# Fitting a nanobody to a mixed greasy and acidic surface on a CV_2116 domain protein

The chemical problem at this site is that nonpolar side chains sit right beside charged ones. A binder has to cover the former while paying for any water it strips from the latter. The target is a CV_2116 domain-containing protein from Aliamphritea, possibly just one domain of it, and the binder is a 117-residue nanobody. All structures and binding effects here are computed, and none are measured.

Target sequence: MIKAQHKGFLIFAAPEELADGGKWSVRVLIQRNLNTASVSKQKYFRSKNTCDSREEAEAHSIFYALRVIDGKIPGQNTNSLFSVI

Starting nanobody: DVQLVESGGGVVQPGGSLRLSCVASGYTSSSYLMGWYRQAPGKEREKVAHIFLDLFISYADSAKGRFTISRDESKNTVYLQMNSLRPEDTAAYYCRALNLFTNESYWGQGTLVTVSS

Predicted structure:
């Protein structure tokens, strides 16, 4: 699993092979980078894009995560990672 | 438009080293997956390495442990350091820029690497 960091978040590229084969989803897990032993808050984010290989989907997933964290994806953001509930 | 110019190819003996450079223009590194590909005579073009910012690097199995992809943001340049070169590394090497918004690819014209005694 590919791991990256951006602005206090951990990013794990998590593409999935689609049922038709040969295509890969753009899906990423974003986790707060907390300094405690407690469970970090995390959320999966998905783009509608697909890729022809796992490796390209991994790069796309990291790119998508950067845009989510930077507030550039309408309707998708990291606000819930700061929620108590 | 992205334009890519490769350089650094040449003739070297087995065990030698070369560093390839890909100078990009019209390029914003935060939007592009950059890579090196190669094509030997009579063979299909194959991935050698990919890089996205300082966040993602991947290598083909044939390149692991011998080749290093890197970038210099200030020069808009991506490098491929090739060490312990072998005759089977002989190929034309191409730089690729994949736009992560549009999935459009841009290719350089290639630089030739020949590894022979």

Numbering is sequential along each chain, so it won't match the usual antibody schemes. The site is mostly helical, with the target's Glu55, Glu56 and Glu58 followed by Ala59, His60, Ile62, Phe63, Leu66 and Arg67. A neighboring strand supplies Ala4 and Gln5.

At the start, the nanobody's CDR1 rests Leu33 on target Ala59. CDR2 spreads Phe52, Leu55 and Phe56 around target Ile62. From CDR3, Leu100 and Phe101 meet target Phe63, Arg96 forms a salt bridge with target Glu56, and Asn103 hydrogen bonds to target His60.

Every mutation is in the nanobody, and each candidate is compared with the parent, meaning the best design so far.

## Phe101 to Leu

As a result of changing Phe101 to Leu in CDR3, predicted affinity increases. Both side chains lie against the target's Phe63 and Arg67, so no new partner accounts for the gain. Leucine may simply fit more comfortably between that ring and the arginine's hydrocarbon stem. This candidate becomes the parent.

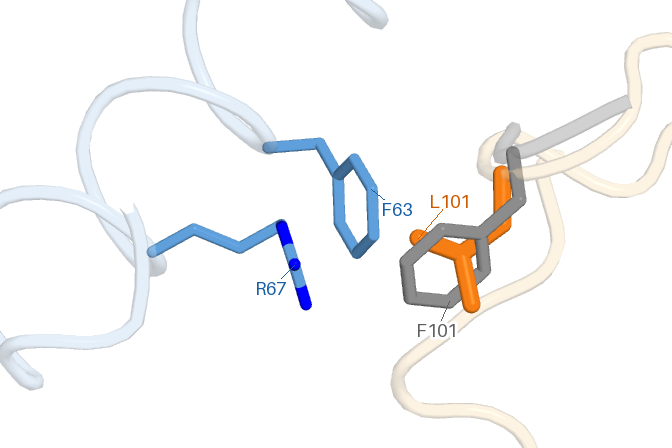
Phe101 to Leu beside target Phe63 and Arg67, with the old side chain gray, the new one orange and target residues blue. The close-ups each come from a single predicted structure, whose polar contacts are dashed; only those that persist from model to model count as bonds in the text.

## Ser30 to Asn

Ser30 to Asn, in CDR1, is probably a neutral change for predicted binding. Either residue only grazes target Phe63, although the neighboring Ser31 now settles against that ring. Trading small polar groups at the rim seems to matter little, and the parent stays.

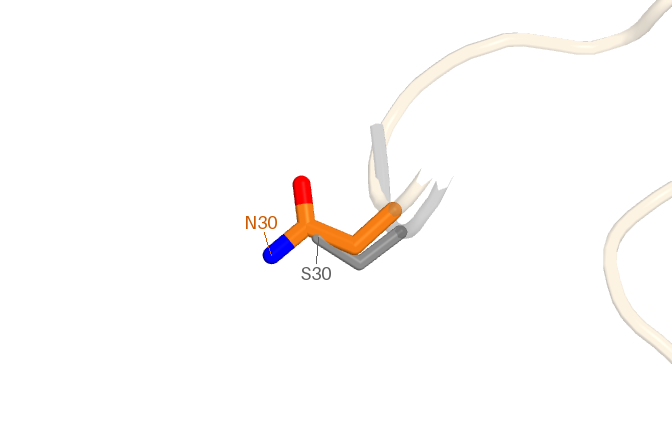
Ser30 to Asn, with no target residue near enough to be drawn.

## Ser58 to Arg

Looking at Ser58 to Arg in CDR2, the computed verdict is neutral. Serine hardly reaches target Glu55, whereas arginine lies along Ile2 and Glu55 and forms a salt bridge with the target's Glu58. Nanobody Leu98 also picks up contact with target Glu56.

Why no gain? An exposed ion pair often only repays the cost of shedding water and immobilizing a long side chain, which may be the case here. Ser58 is retained.

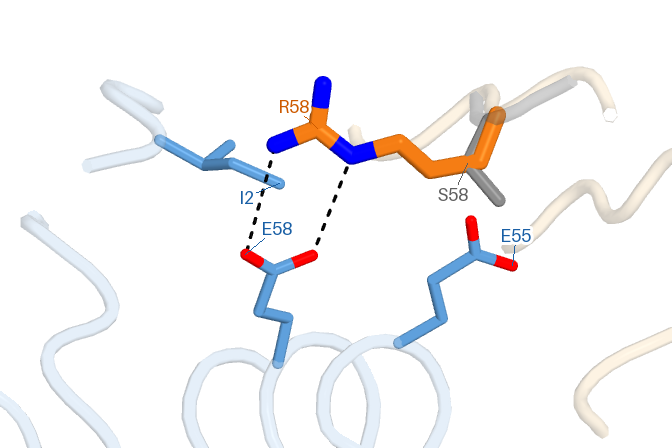
Ser58 to Arg with target Ile2, Glu55 and Glu58.

## Leu101 to Trp

With Leu101 mutated to Trp, modelled binding is diminished. The indole meets the same target residues, Phe63 and Arg67, and the backbone of nanobody Leu100 gains a hydrogen bond to target His60. Those contacts don't explain the loss, though the fused rings may be an awkward fit. Leucine stays.

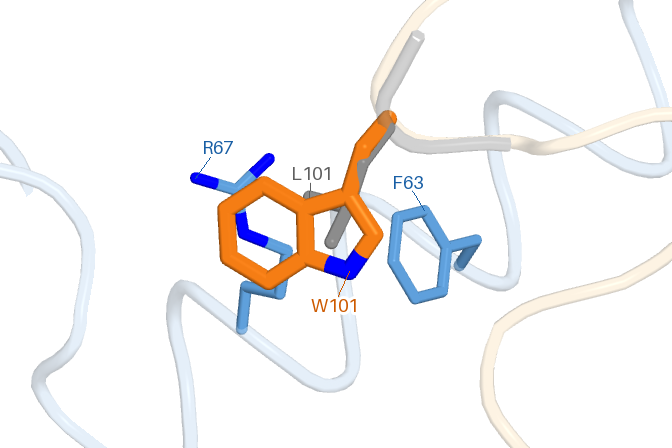
Leu101 to Trp against target Phe63 and Arg67.

## Leu98 to Pro

Changing Leu98 to Pro in CDR3 makes predicted affinity fall sharply. The leucine only brushes target Glu56 and His60, yet the proline version cannot be placed reliably on the target. Proline restricts the backbone and removes an amide hydrogen, so I suspect it distorts the loop carrying Leu100 and Leu101. The mutation is dropped.

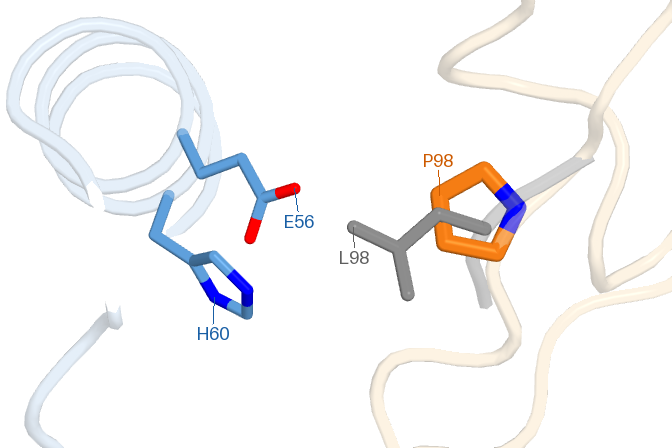
Leu98 to Pro, overlaid on the parent's pose, near target Glu56 and His60.

## Phe52 to Ile, Leu55 to Tyr and Leu98 to Tyr

Combining Phe52 to Ile, Leu55 to Tyr and Leu98 to Tyr gives what is predicted to be a much worse binder. In the parent, Phe52 covers target Ile62, Phe63 and Leu66, while Leu55 covers Ala4, Ile62 and Leu66. Now Ile52 has no consistent partner, and Tyr55 just skims His6 and Leu66.

The nanobody shifts, pulling its Leu33 off target Ala59 and its Phe56 off Glu58 and Ala59. Tyr98 does lie against target Glu56 and hydrogen bond to His60, but such gains apparently cannot replace the nonpolar cover. No single mutation can be blamed, and none is kept.

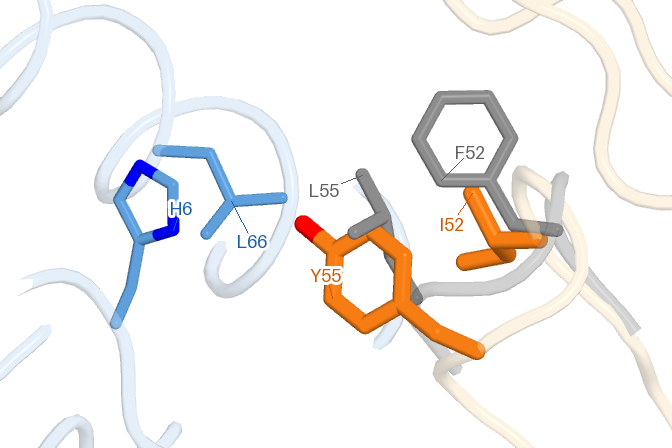
Leu55 to Tyr and Phe52 to Ile near target His6 and Leu66, with the parent overlaid on the candidate's pose.

## Leu100 to Tyr

For Leu100 to Tyr in CDR3, the predicted verdict is strongly unfavorable. Leucine nestles against target His60 and Phe63, while the tyrosine candidate has no dependable binding pose. Added bulk or the hydroxyl could be responsible, and this comparison can't separate them. The parent is unchanged.

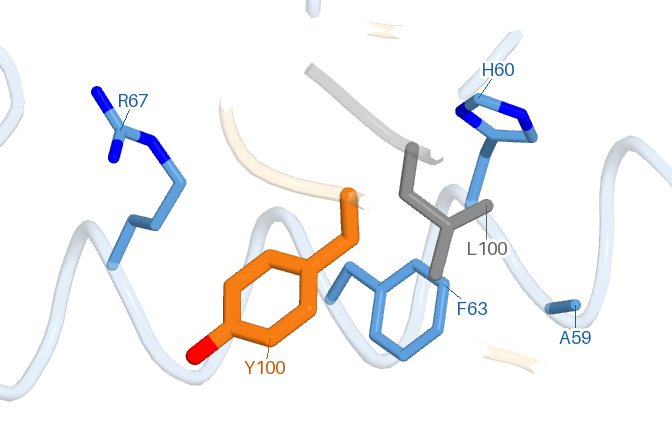
Leu100 to Tyr with target Ala59, His60, Phe63 and Arg67.

## His50 to Met

Mutating His50 to Met in CDR2 enhances computed binding. Histidine makes only glancing contact with target Glu55 and Glu56, whereas methionine lies against both. Glutamate has methylene groups behind its charge, and a flexible nonpolar chain can plausibly follow them while leaving the carboxylates in water. Met50 joins Leu101 in the new parent.

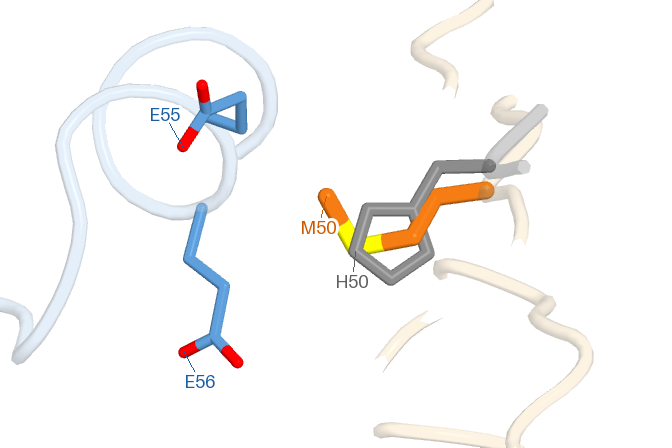
His50 to Met beside target Glu55 and Glu56.

## Leu100 to Lys

With Leu100 changed to Lys, expected affinity drops steeply. Lysine keeps the contacts with target His60 and Phe63 and even adds a hydrogen bond to His60. The likely problem is a charge in a sheltered, largely nonpolar spot, where hydrogen bonding would not repay the lost hydration. Leu100 remains.

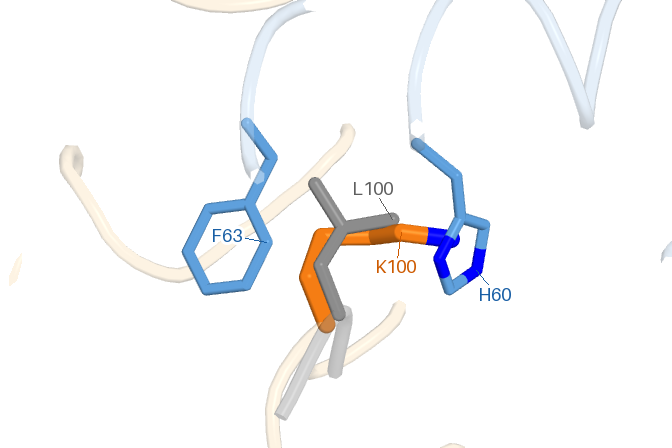
Leu100 to Lys against target His60 and Phe63.

## Leu33 to Lys, Leu55 to Asn and Phe56 to Met

The candidate with Leu33 to Lys, Leu55 to Asn and Phe56 to Met is probably a far weaker binder, by prediction. In the parent, Leu33 touches target Glu56 and Ala59, Leu55 reaches Ala4, Ile62 and Leu66, and Phe56 spans Glu55, Glu58, Ala59 and Ile62. No trustworthy pose emerges after the changes. Making two leucines polar while removing a ring probably strips away too much hydrophobic surface, though the individual shares are unknown. All three are discarded.

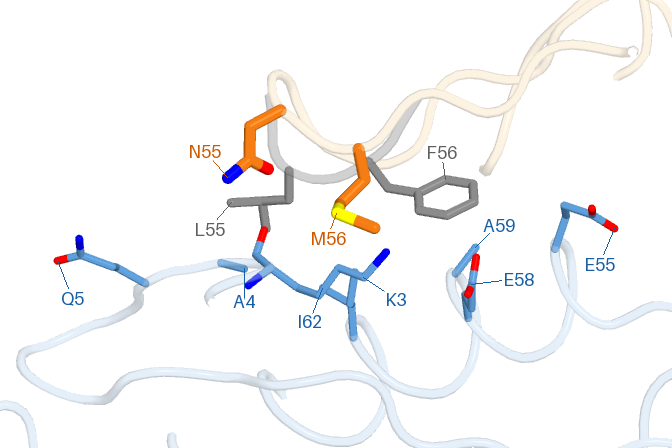
Phe56 to Met and Leu55 to Asn, overlaid on the parent's pose, near target residues including Ala4, Glu58, Ala59 and Ile62.

## Ser31 to Trp

On Ser31 to Trp in CDR1, the modelled verdict is neutral. Despite its size, tryptophan only grazes target Phe63, just as serine does. This position seems to leave extra bulk mostly outside the interface, so the parent stands.

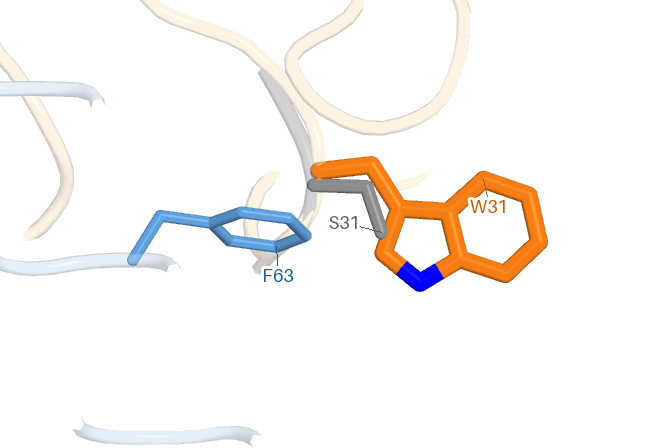
Ser31 to Trp near target Phe63.

## Phe56 to Trp, Ser58 to Asn and Leu100 to Phe

With Phe56 to Trp, Ser58 to Asn and Leu100 to Phe together, predicted binding is enhanced. Trp56 keeps the old ring's contacts with target Glu55, Glu58, Ala59 and Ile62 and adds a hydrogen bond to Glu58. That suits an indole, which offers both a broad nonpolar face and an NH donor.

Asn58 rests on target Glu55, as serine does in the parent. Phe100 keeps target His60 and Phe63 and extends to Ala59. The credit belongs to the set, and all three go into the new parent.

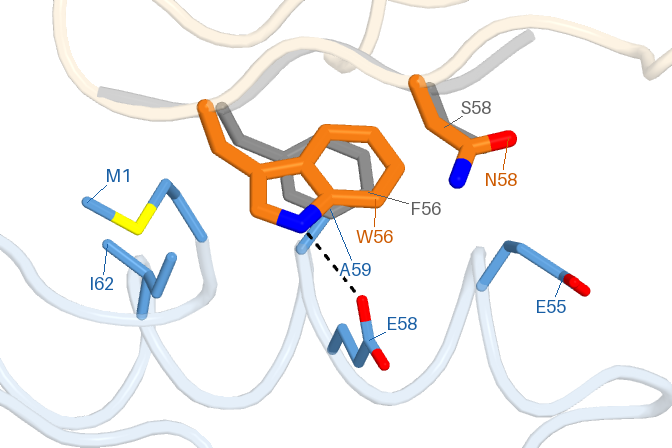
Phe56 to Trp and Ser58 to Asn with target Met1, Glu55, Glu58, Ala59 and Ile62.

## Leu101 to Tyr

After Leu101 is changed to Tyr, predicted affinity holds. Tyrosine retains target Phe63 and Arg67 and adds a hydrogen bond to Arg67. That bond may offset a less comfortable ring, which would fit the poorer showing of Phe and Trp here in earlier parents. With no net gain, Leu101 stays.

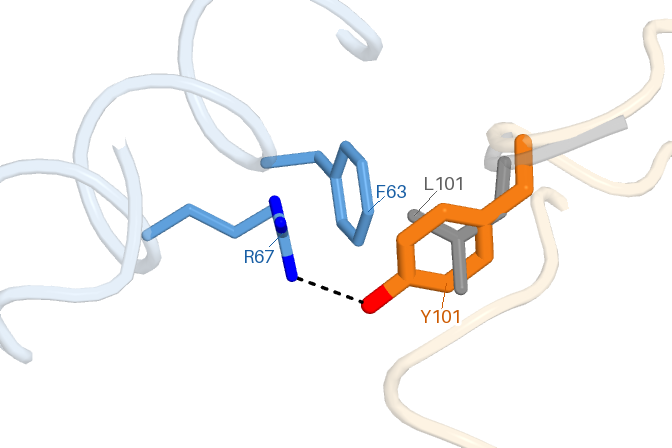
Leu101 to Tyr beside target Phe63 and Arg67.

## Trp56 to Asn, Asn58 to His and Leu101 to Trp

Trp56 to Asn, Asn58 to His and Leu101 to Trp together make a worse binder in the prediction. Asn56 still touches target Ala59 and Ile62 but gives up Glu55 and Glu58, including the hydrogen bond. His58 stays on target Glu55, Trp101 adds Ile73 to Phe63 and Arg67, and nanobody Lys47 gains a salt bridge with target Glu55.

Losing the indole at 56 is a plausible cause, but Trp101 also fares poorly on its own in an earlier parent. The set is not kept.

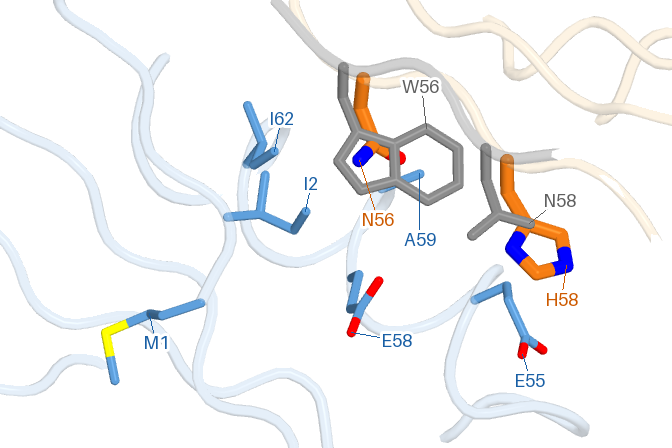
Trp56 to Asn and Asn58 to His with target residues including Glu55, Glu58, Ala59 and Ile62.

## Trp56 to Asn

Taking Trp56 to Asn alone, the computed verdict is strongly unfavorable. Asparagine holds none of tryptophan's contacts steadily. The damage also spreads, as nanobody Phe52 loses target Leu66, and Leu55 loses Ala4 and Leu66. A large ring at 56 therefore seems to seat the whole CDR2 loop.

The previous candidate has this mutation too and suffers less, so its other changes may partly compensate. Trp56 is retained.

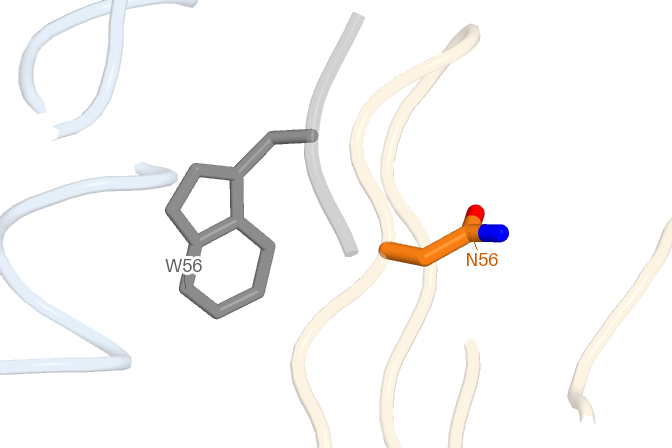
Trp56 to Asn, with the parent overlaid on the candidate's pose and no target residue near enough to be drawn.

## Phe100 to Tyr

Mutating Phe100 to Tyr diminishes modelled binding. The ring still meets target Ala59, His60 and Phe63, and tyrosine adds hydrogen bonding to the backbone of Glu56 and to His60. Since the only chemical difference is a hydroxyl, burying or accommodating that group probably costs more than its bonds return. That agrees with the earlier Tyr and Lys results here, and Phe100 stays.

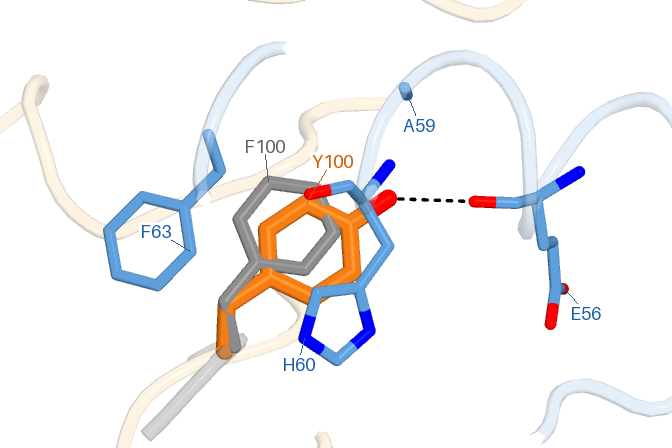
Phe100 to Tyr with target Glu56, Ala59, His60 and Phe63.

## Phe100 to Ser

When Phe100 becomes Ser, predicted affinity decreases greatly. The ring's cover over target Ala59, His60 and Phe63 is removed, and no reliable pose is found. Serine is both small and polar, whereas this position appears to need nonpolar bulk. The parent is kept.

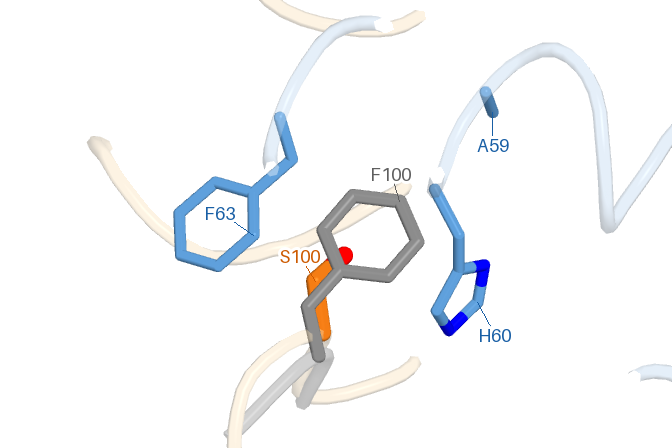
Phe100 to Ser near target Ala59, His60 and Phe63.

## Leu33 to Tyr

Leu33 to Tyr, in CDR1, is expected to give a worse binder. Tyrosine touches target Glu56 and Ala59, as leucine does, but its neighbors rearrange. Nanobody Met50 loses target Glu55, while Ser31 gains Phe63 and Leu98 gains Glu56. The larger ring may crowd the methionine, though the contacts don't settle it. Leu33 remains.

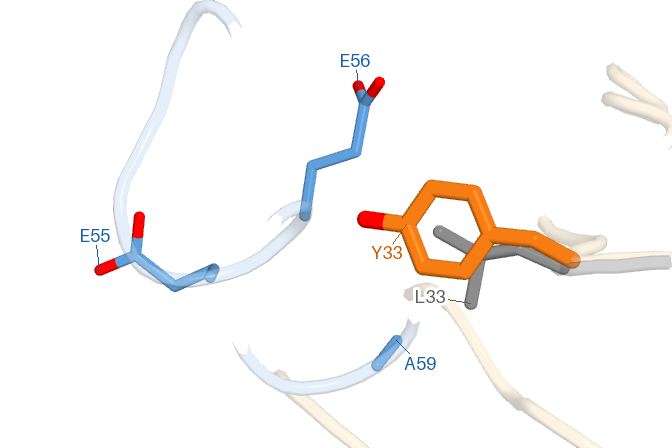
Leu33 to Tyr beside target Glu55, Glu56 and Ala59.

## Phe52 to Ser

For Phe52 to Ser in CDR2, the predicted verdict is heavily unfavorable. Serine keeps target Phe63 but loses Ile62 and Leu66, and the nanobody adopts a different pose. The earlier candidate containing Ile52 also moves, so the phenyl ring probably anchors the binder on this hydrophobic patch. Phe52 stays.

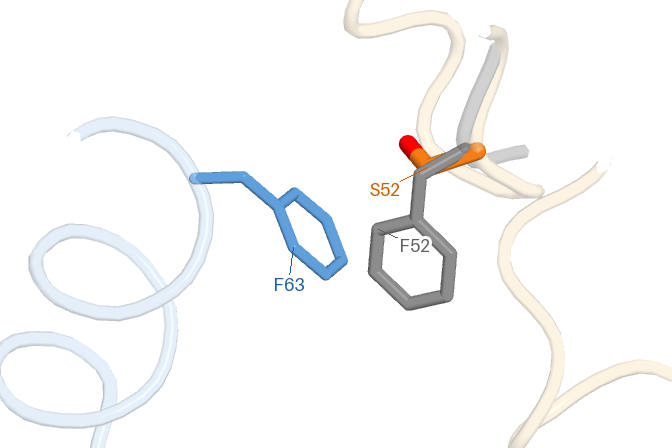
Phe52 to Ser near target Phe63, with the parent overlaid on the candidate's pose.

## The resulting design

The best design overall carries His50 to Met, Phe56 to Trp, Ser58 to Asn, Leu100 to Phe and Phe101 to Leu. It is predicted to bind far better than the starting nanobody, with a confidently modelled interface.

Final sequence: DVQLVESGGGVVQPGGSLRLSCVASGYTSSSYLMGWYRQAPGKEREKVAMIFLDLWINYADSAKGRFTISRDESKNTVYLQMNSLRPEDTAAYYCRALNFLTNESYWGQGTLVTVSS

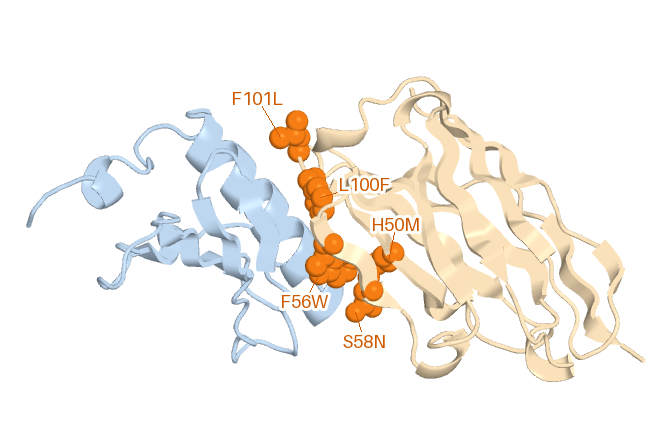
The whole final complex, with the target pale blue, the nanobody pale orange and side chains that differ from the start as orange spheres.

## What this target wants from a binder

The predictions favor continuous nonpolar cover over the target's Ala59, Ile62, Phe63 and Leu66. Nanobody positions 52, 56 and 100 carry the clearest evidence. They favor Phe at 52, a large aromatic at 56, where Trp also bonds to target Glu58, and a fully nonpolar Phe or Leu at 100. Leu55 completes the patch, although it is never varied alone.

Around that core, the predictions prefer Leu to Tyr at nanobody position 33, Met at 50 alongside the target's glutamates, and Leu or Tyr at 101. Nanobody Arg96 keeps its salt bridge with target Glu56, but its contribution is untested. Binder positions 30, 31 and 58 look more forgiving.

The predictions argue against serine at 52, asparagine at 56, proline at 98, a hydroxyl or charge at 100, and tryptophan at 101. An added hydrogen bond or salt bridge is no guarantee of better predicted binding here, so secure the nonpolar fit first.